An arginine on a loop stands out at this site, beside helices that present mostly small or nonpolar side chains and a pair of glutamates. The target is a cyclic nucleotide-binding domain-containing protein from Nocardioidaceae, possibly just one domain of it. Every structure and outcome here is a computed prediction, and none comes from an experiment.

Target sequence: MRLHPQNKKIRMLRALPLFADCKTRELAEVAAIADEIQLPAGRVMARENAEGGEFIVIAEGTAEVTAEVQHGDQSIADLGPGDFFGEIALVTGRRRNATVVATSPVRALVIEGHAFLSLLEHSPRIRARVETAVAERLARAS

Starting minibinder: MERLRVPRRALRDVDPSASSFRVRFRDGGQEYTALLIRFPRDGRVAYVLILTNRDTGEYEHEVIPDEAALRAFLAQ

Residues named with numbers up to 76 are the binder's, and all higher numbers are the target's. The binder lays a four-stranded sheet across the target's Glu131–Ala139 helix and reaches its loop arginine, Arg94. Each design is compared with the parent, the best design so far.

Problem: What do I37R and R41I, both on strand 2, do?

Solution: Predicted affinity is lower, and no reliable pose emerges. The parent's Ile37 rests on Glu131 and Ala135, while Arg41 only grazes Ala139. Arginine may fit that helix face poorly despite the nearby glutamate, but either mutation could be responsible.

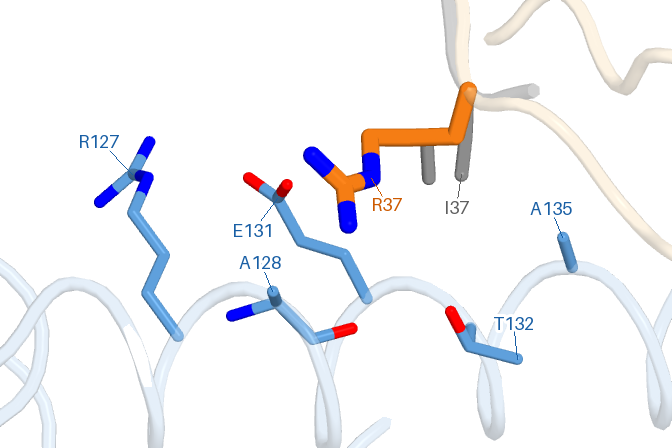
I37R is overlaid on the parent's pose near Glu131 and Ala135, with the old side chain gray, the new orange and target residues blue. Only one of the repeated predictions is pictured each time, with dashes for its possible hydrogen bonds; the text goes by what most predictions agree on, which may be fewer bonds.

Problem: How do L35F and I37T fare on the same strand?

Solution: The design scores below the parent and cannot be placed with confidence. Leu35 only brushes Val91 and Glu131. Phenylalanine may crowd that spot, while threonine offers the helix less nonpolar surface than Ile37.

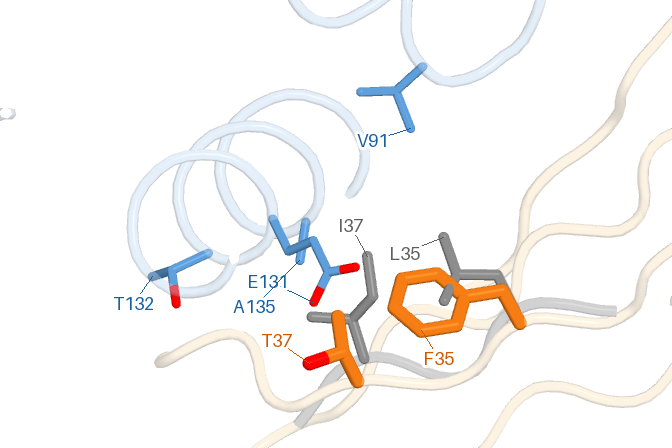
I37T and L35F are overlaid on the parent's pose near Val91, Glu131 and Ala135.

Problem: What follows from I37Q, R41E and Y59W?

Solution: These are expected to hurt, and the pose is uncertain. Position 37 turns polar and position 41 reverses charge. Strand 4 also loses Tyr59, which lies against Thr92, Arg94 and Leu138 and hydrogen-bonds to Arg94. The effects cannot be separated.

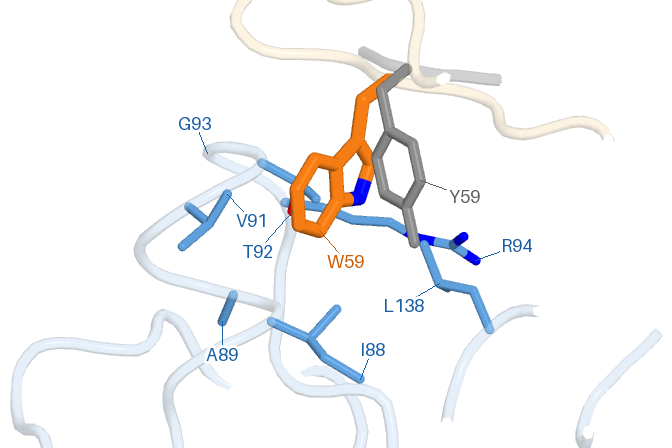
Y59W is overlaid on the parent's pose near Thr92, Arg94 and Leu138.

Problem: What happens with V48A on strand 3?

Solution: Predicted affinity is higher, making this the parent. Alanine keeps valine's contact with Ala135, Phe39 gains Thr132, and Tyr59 loses Thr92. The smaller side chain probably lets the sheet settle more comfortably on the helix.

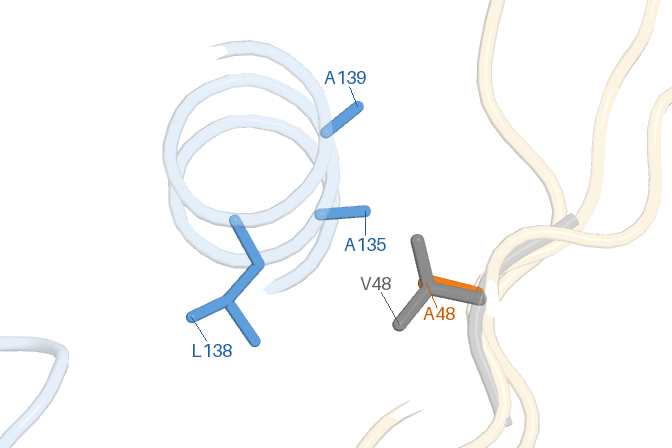
V48A is shown with Ala135, Leu138 and Ala139.

Problem: What about L11F in a loop, with T52V on strand 3?

Solution: The pair is predicted to be deleterious, with no dependable pose. Leu11 has no lasting target contact, and Thr52 just reaches Thr92. Valine removes a hydroxyl and phenylalanine might disturb the fold, but these sparse contacts settle nothing.

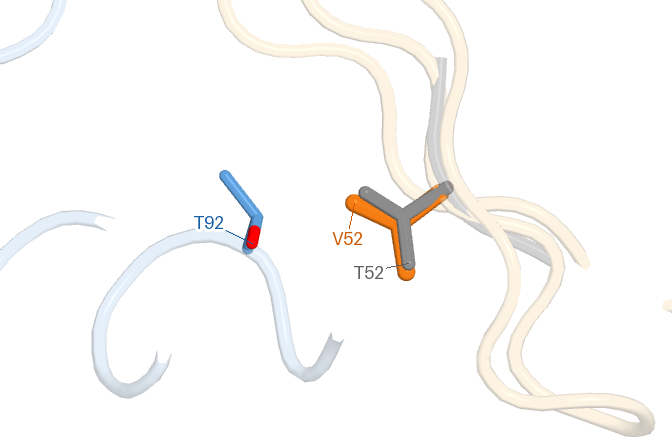
T52V is overlaid on the parent's pose beside Thr92.

Problem: How does strand 4 take Y59W and V63F?

Solution: This design scores below the parent. Trp59 keeps the Arg94 contact and adds Leu138, while Phe63 meets Ala139 as valine does. The contacts do not explain the drop, though either larger ring could fit awkwardly.

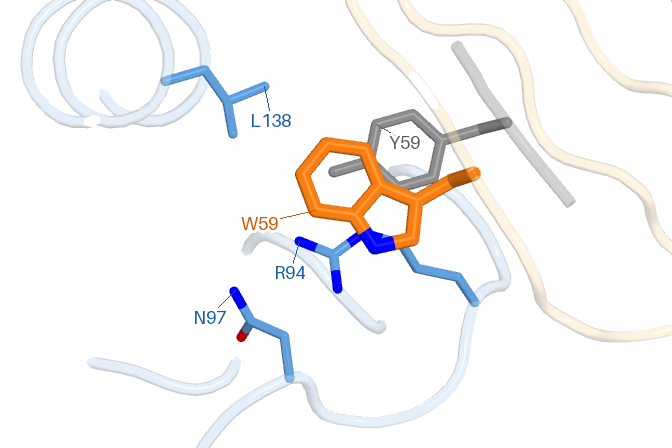
Y59W is shown with Arg94, Asn97 and Leu138.

Problem: What comes of A34V on strand 2 with Y59F?

Solution: They are expected to help, and both carry forward. Position 34 stays clear of the target. Phe59 touches Leu138 as well as Arg94, plausibly suiting the leucine better without a hydroxyl, although Val34 may share the credit.

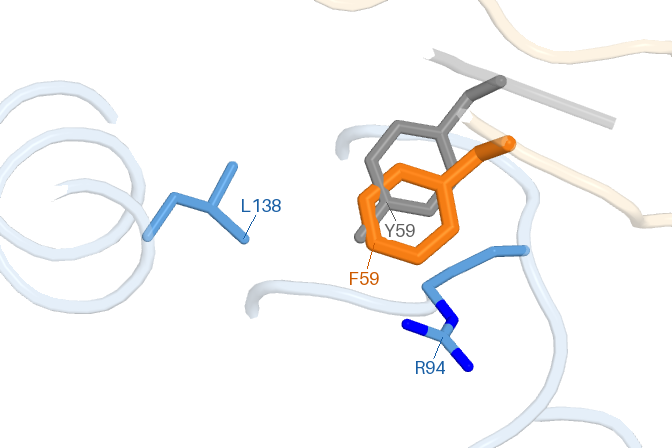
Y59F is shown with Arg94 and Leu138.

Problem: What is the effect of L35I, I37V and G57A?

Solution: Predicted affinity is much lower. Val37 holds Glu131 and Ala135 but loses isoleucine's contact with Val134. Ile35 still skims Val91, and Ala57 on strand 4 skims the Arg94 loop. Arg22 trades a hydrogen bond to Val91's backbone for a salt bridge with Glu131. Thinner packing on the helix is one possible cause.

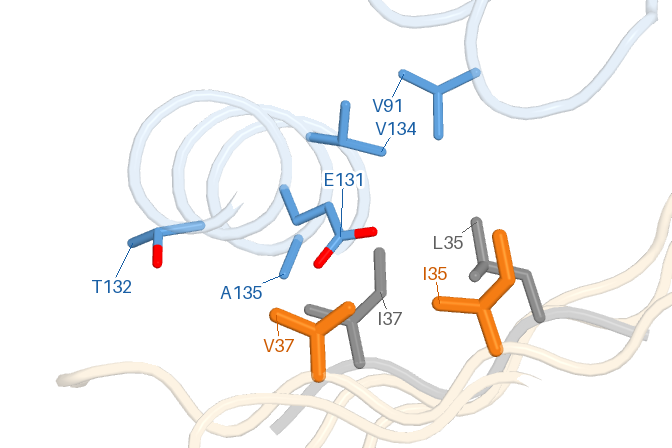
I37V and L35I are shown with Val91, Glu131, Val134 and Ala135.

Problem: Where do T52L and E60R lead?

Solution: The design scores above the parent and replaces it. Position 52 gives up a hydrogen bond to Thr92's backbone and instead lies against Gly93, while Phe59 gains Thr92. Leucine may cover this loop better, since glycine leaves its backbone exposed. Arg60, on strand 4, makes no steady target contact, but its charge could contribute.

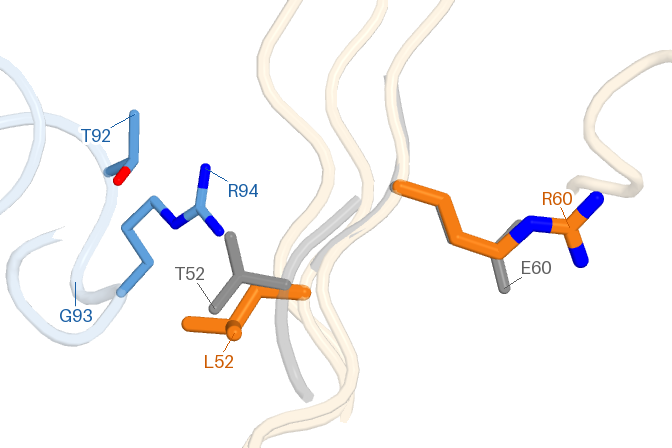
T52L and E60R are shown with Thr92, Gly93 and Arg94.

Problem: Do S17A in a loop and Q30E on strand 2 matter?

Solution: Together they are predicted to be neutral, so the parent stays. Neither position engages the target before or after.

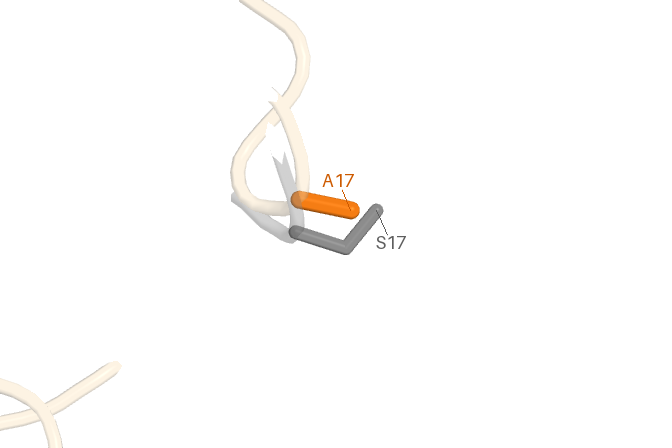
S17A is shown with no target residue close enough to draw.

Problem: What do R22Y on strand 1 and A48G do?

Solution: They are expected to hurt badly, and no convincing pose is found. The parent's Arg22 hydrogen-bonds to Val91's backbone, which tyrosine may be unable to do. Glycine removes the methyl facing Ala135 and tends to destabilize strands. Either loss could be decisive.

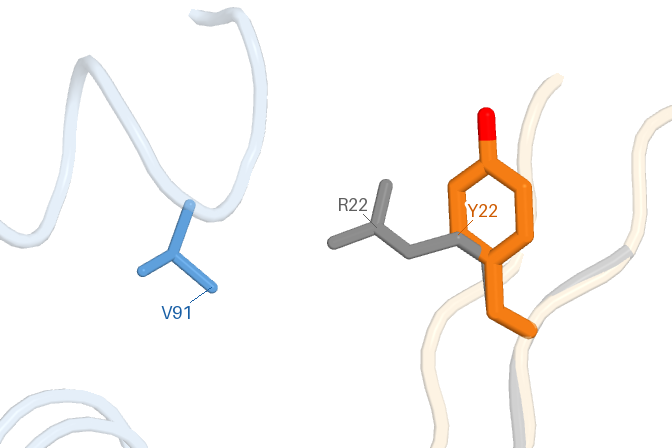
R22Y is overlaid on the parent's pose beside Val91.

Problem: How do two charge reversals, R24D on strand 1 and D42R in a loop, fare?

Solution: Predicted affinity is about the same, and neither is kept. Both positions remain off the interface, and the net charge is unchanged.

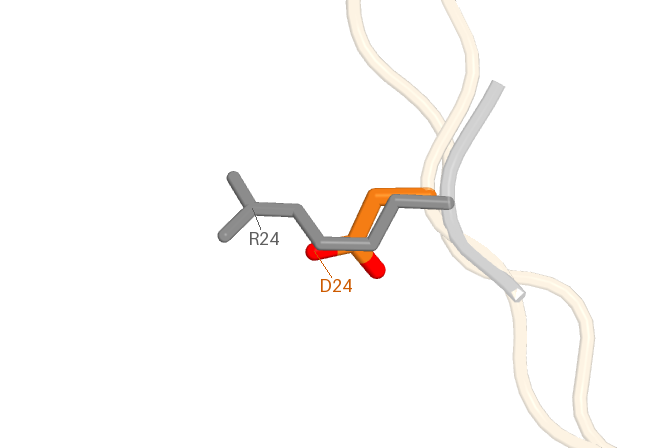
R24D is shown with no target residue close enough to draw.

Problem: What does L35F do alone?

Solution: It scores far below the parent, without a trustworthy pose. Leu35 only grazes Val91 and Thr92, yet there is apparently no room for a ring. This mutation may therefore account for the earlier result with I37T.

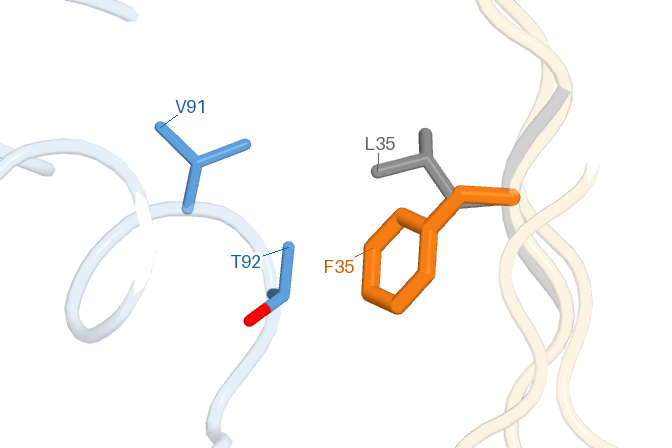
L35F is overlaid on the parent's pose near Val91 and Thr92.

Problem: What about L4I in a loop, V23G on strand 1 and Y32W on strand 2?

Solution: The trio is predicted to be beneficial and joins the parent. None of these positions contacts the target steadily, before or after, so the contacts offer no explanation. An effect through the binder's fold is possible.

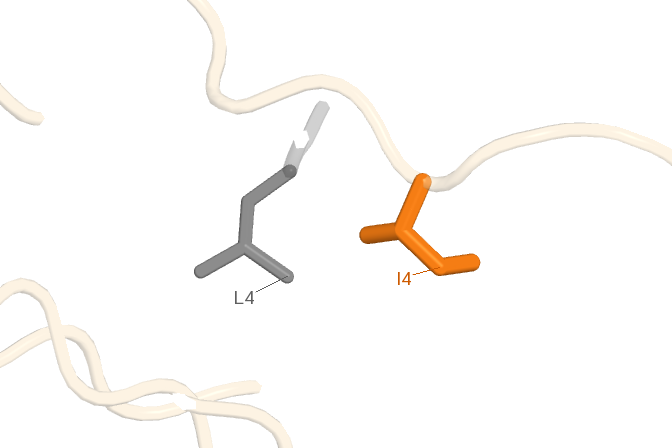
L4I is shown with the old binder overlaid on the new pose and no target residue nearby.

Problem: What follows from L35E and L52F?

Solution: Predicted affinity is far lower, and the binder shifts position. Glu35 still brushes Val91 and Thr92, and Phe52 lies on Gly93 and Arg94 as leucine does. A charge beside Val91 may be costly, or the ring may displace the sheet.

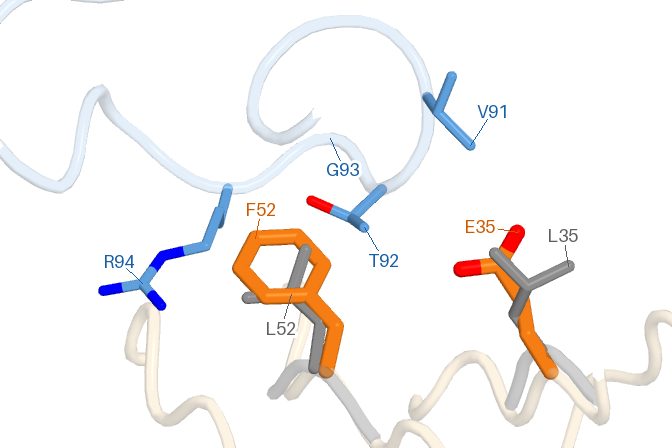
L52F and L35E are shown with Val91, Thr92, Gly93 and Arg94.

Problem: What does S17A do by itself?

Solution: It scores level with the parent and is not adopted. Neither serine nor alanine engages the target from this loop.

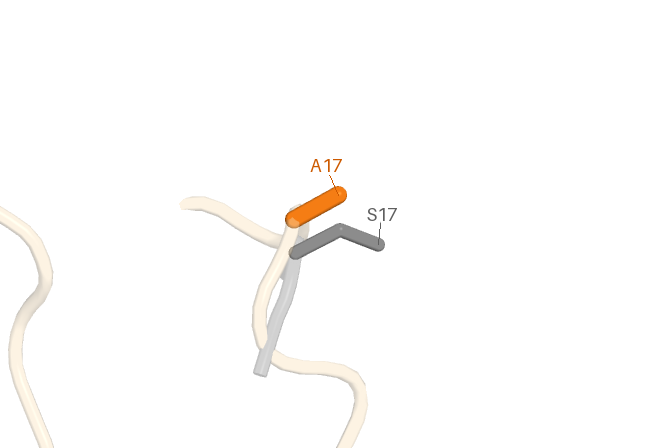
S17A is shown without any nearby target residue.

Problem: How does strand 3 take I50D?

Solution: The mutation is predicted to be strongly deleterious, leaving no reliable pose. Ile50 nestles against Thr92 and Leu138. Aspartate probably loses that packing and would bury a charge without a partner.

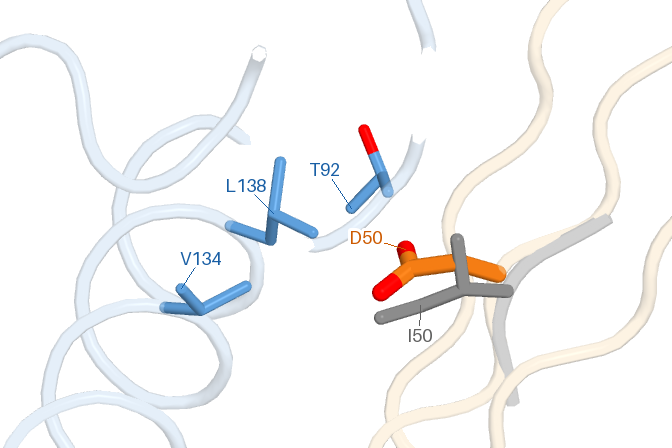
I50D is overlaid on the parent's pose near Thr92, Val134 and Leu138.

Problem: What is the effect of S20I on strand 1 with F59Y?

Solution: The design scores far below the parent, and its placement is uncertain. Isoleucine cannot make Ser20's hydrogen bond to Glu131. Tyrosine adds a hydroxyl to the ring lying on Thr92, Arg94 and Leu138. Earlier designs hold a pose with Tyr59, which casts suspicion on S20I without isolating it.

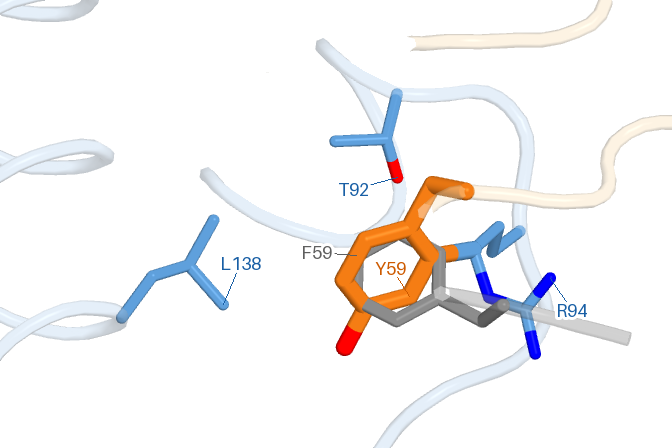
F59Y is shown with Thr92, Arg94 and Leu138.

The best design carries L4I, V23G, Y32W, A34V, V48A, T52L, Y59F and E60R. It scores far above the start, and its interface is confidently predicted.

Final sequence: MERIRVPRRALRDVDPSASSFRGRFRDGGQEWTVLLIRFPRDGRVAYALILLNRDTGEFRHEVIPDEAALRAFLAQ

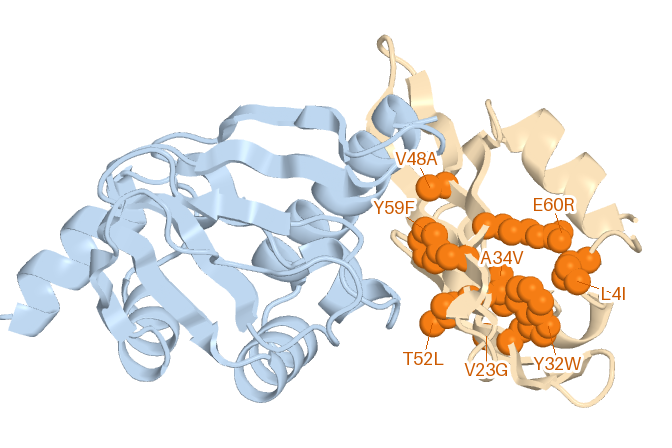
The final complex has the target in pale blue, the binder in pale orange and side chains that differ from the start as orange spheres.

For this target, the predictions favor a closely fitted, largely nonpolar sheet. Over the helix, they favor isoleucine at 37 against Glu131, Val134 and Ala135, a small alanine at 48 facing Ala135, and isoleucine at 50 on Thr92 and Leu138. Phe39, Pro40, His61 and Val63 complete that face, though none is tested alone. At the loop, Leu52 covers Gly93 and Arg94, while Phe59 spans Thr92, Arg94 and Leu138. At the edge, Ser20 and Arg22 supply hydrogen bonds to Glu131 and Val91's backbone.

The clearest things to avoid are phenylalanine at 35 and aspartate at 50, each predicted to be very harmful alone. Combined mutations also suggest caution with polar or shorter side chains at 37, glycine at 48, larger rings at 52, 59 or 63, and loss of either edge hydrogen bond.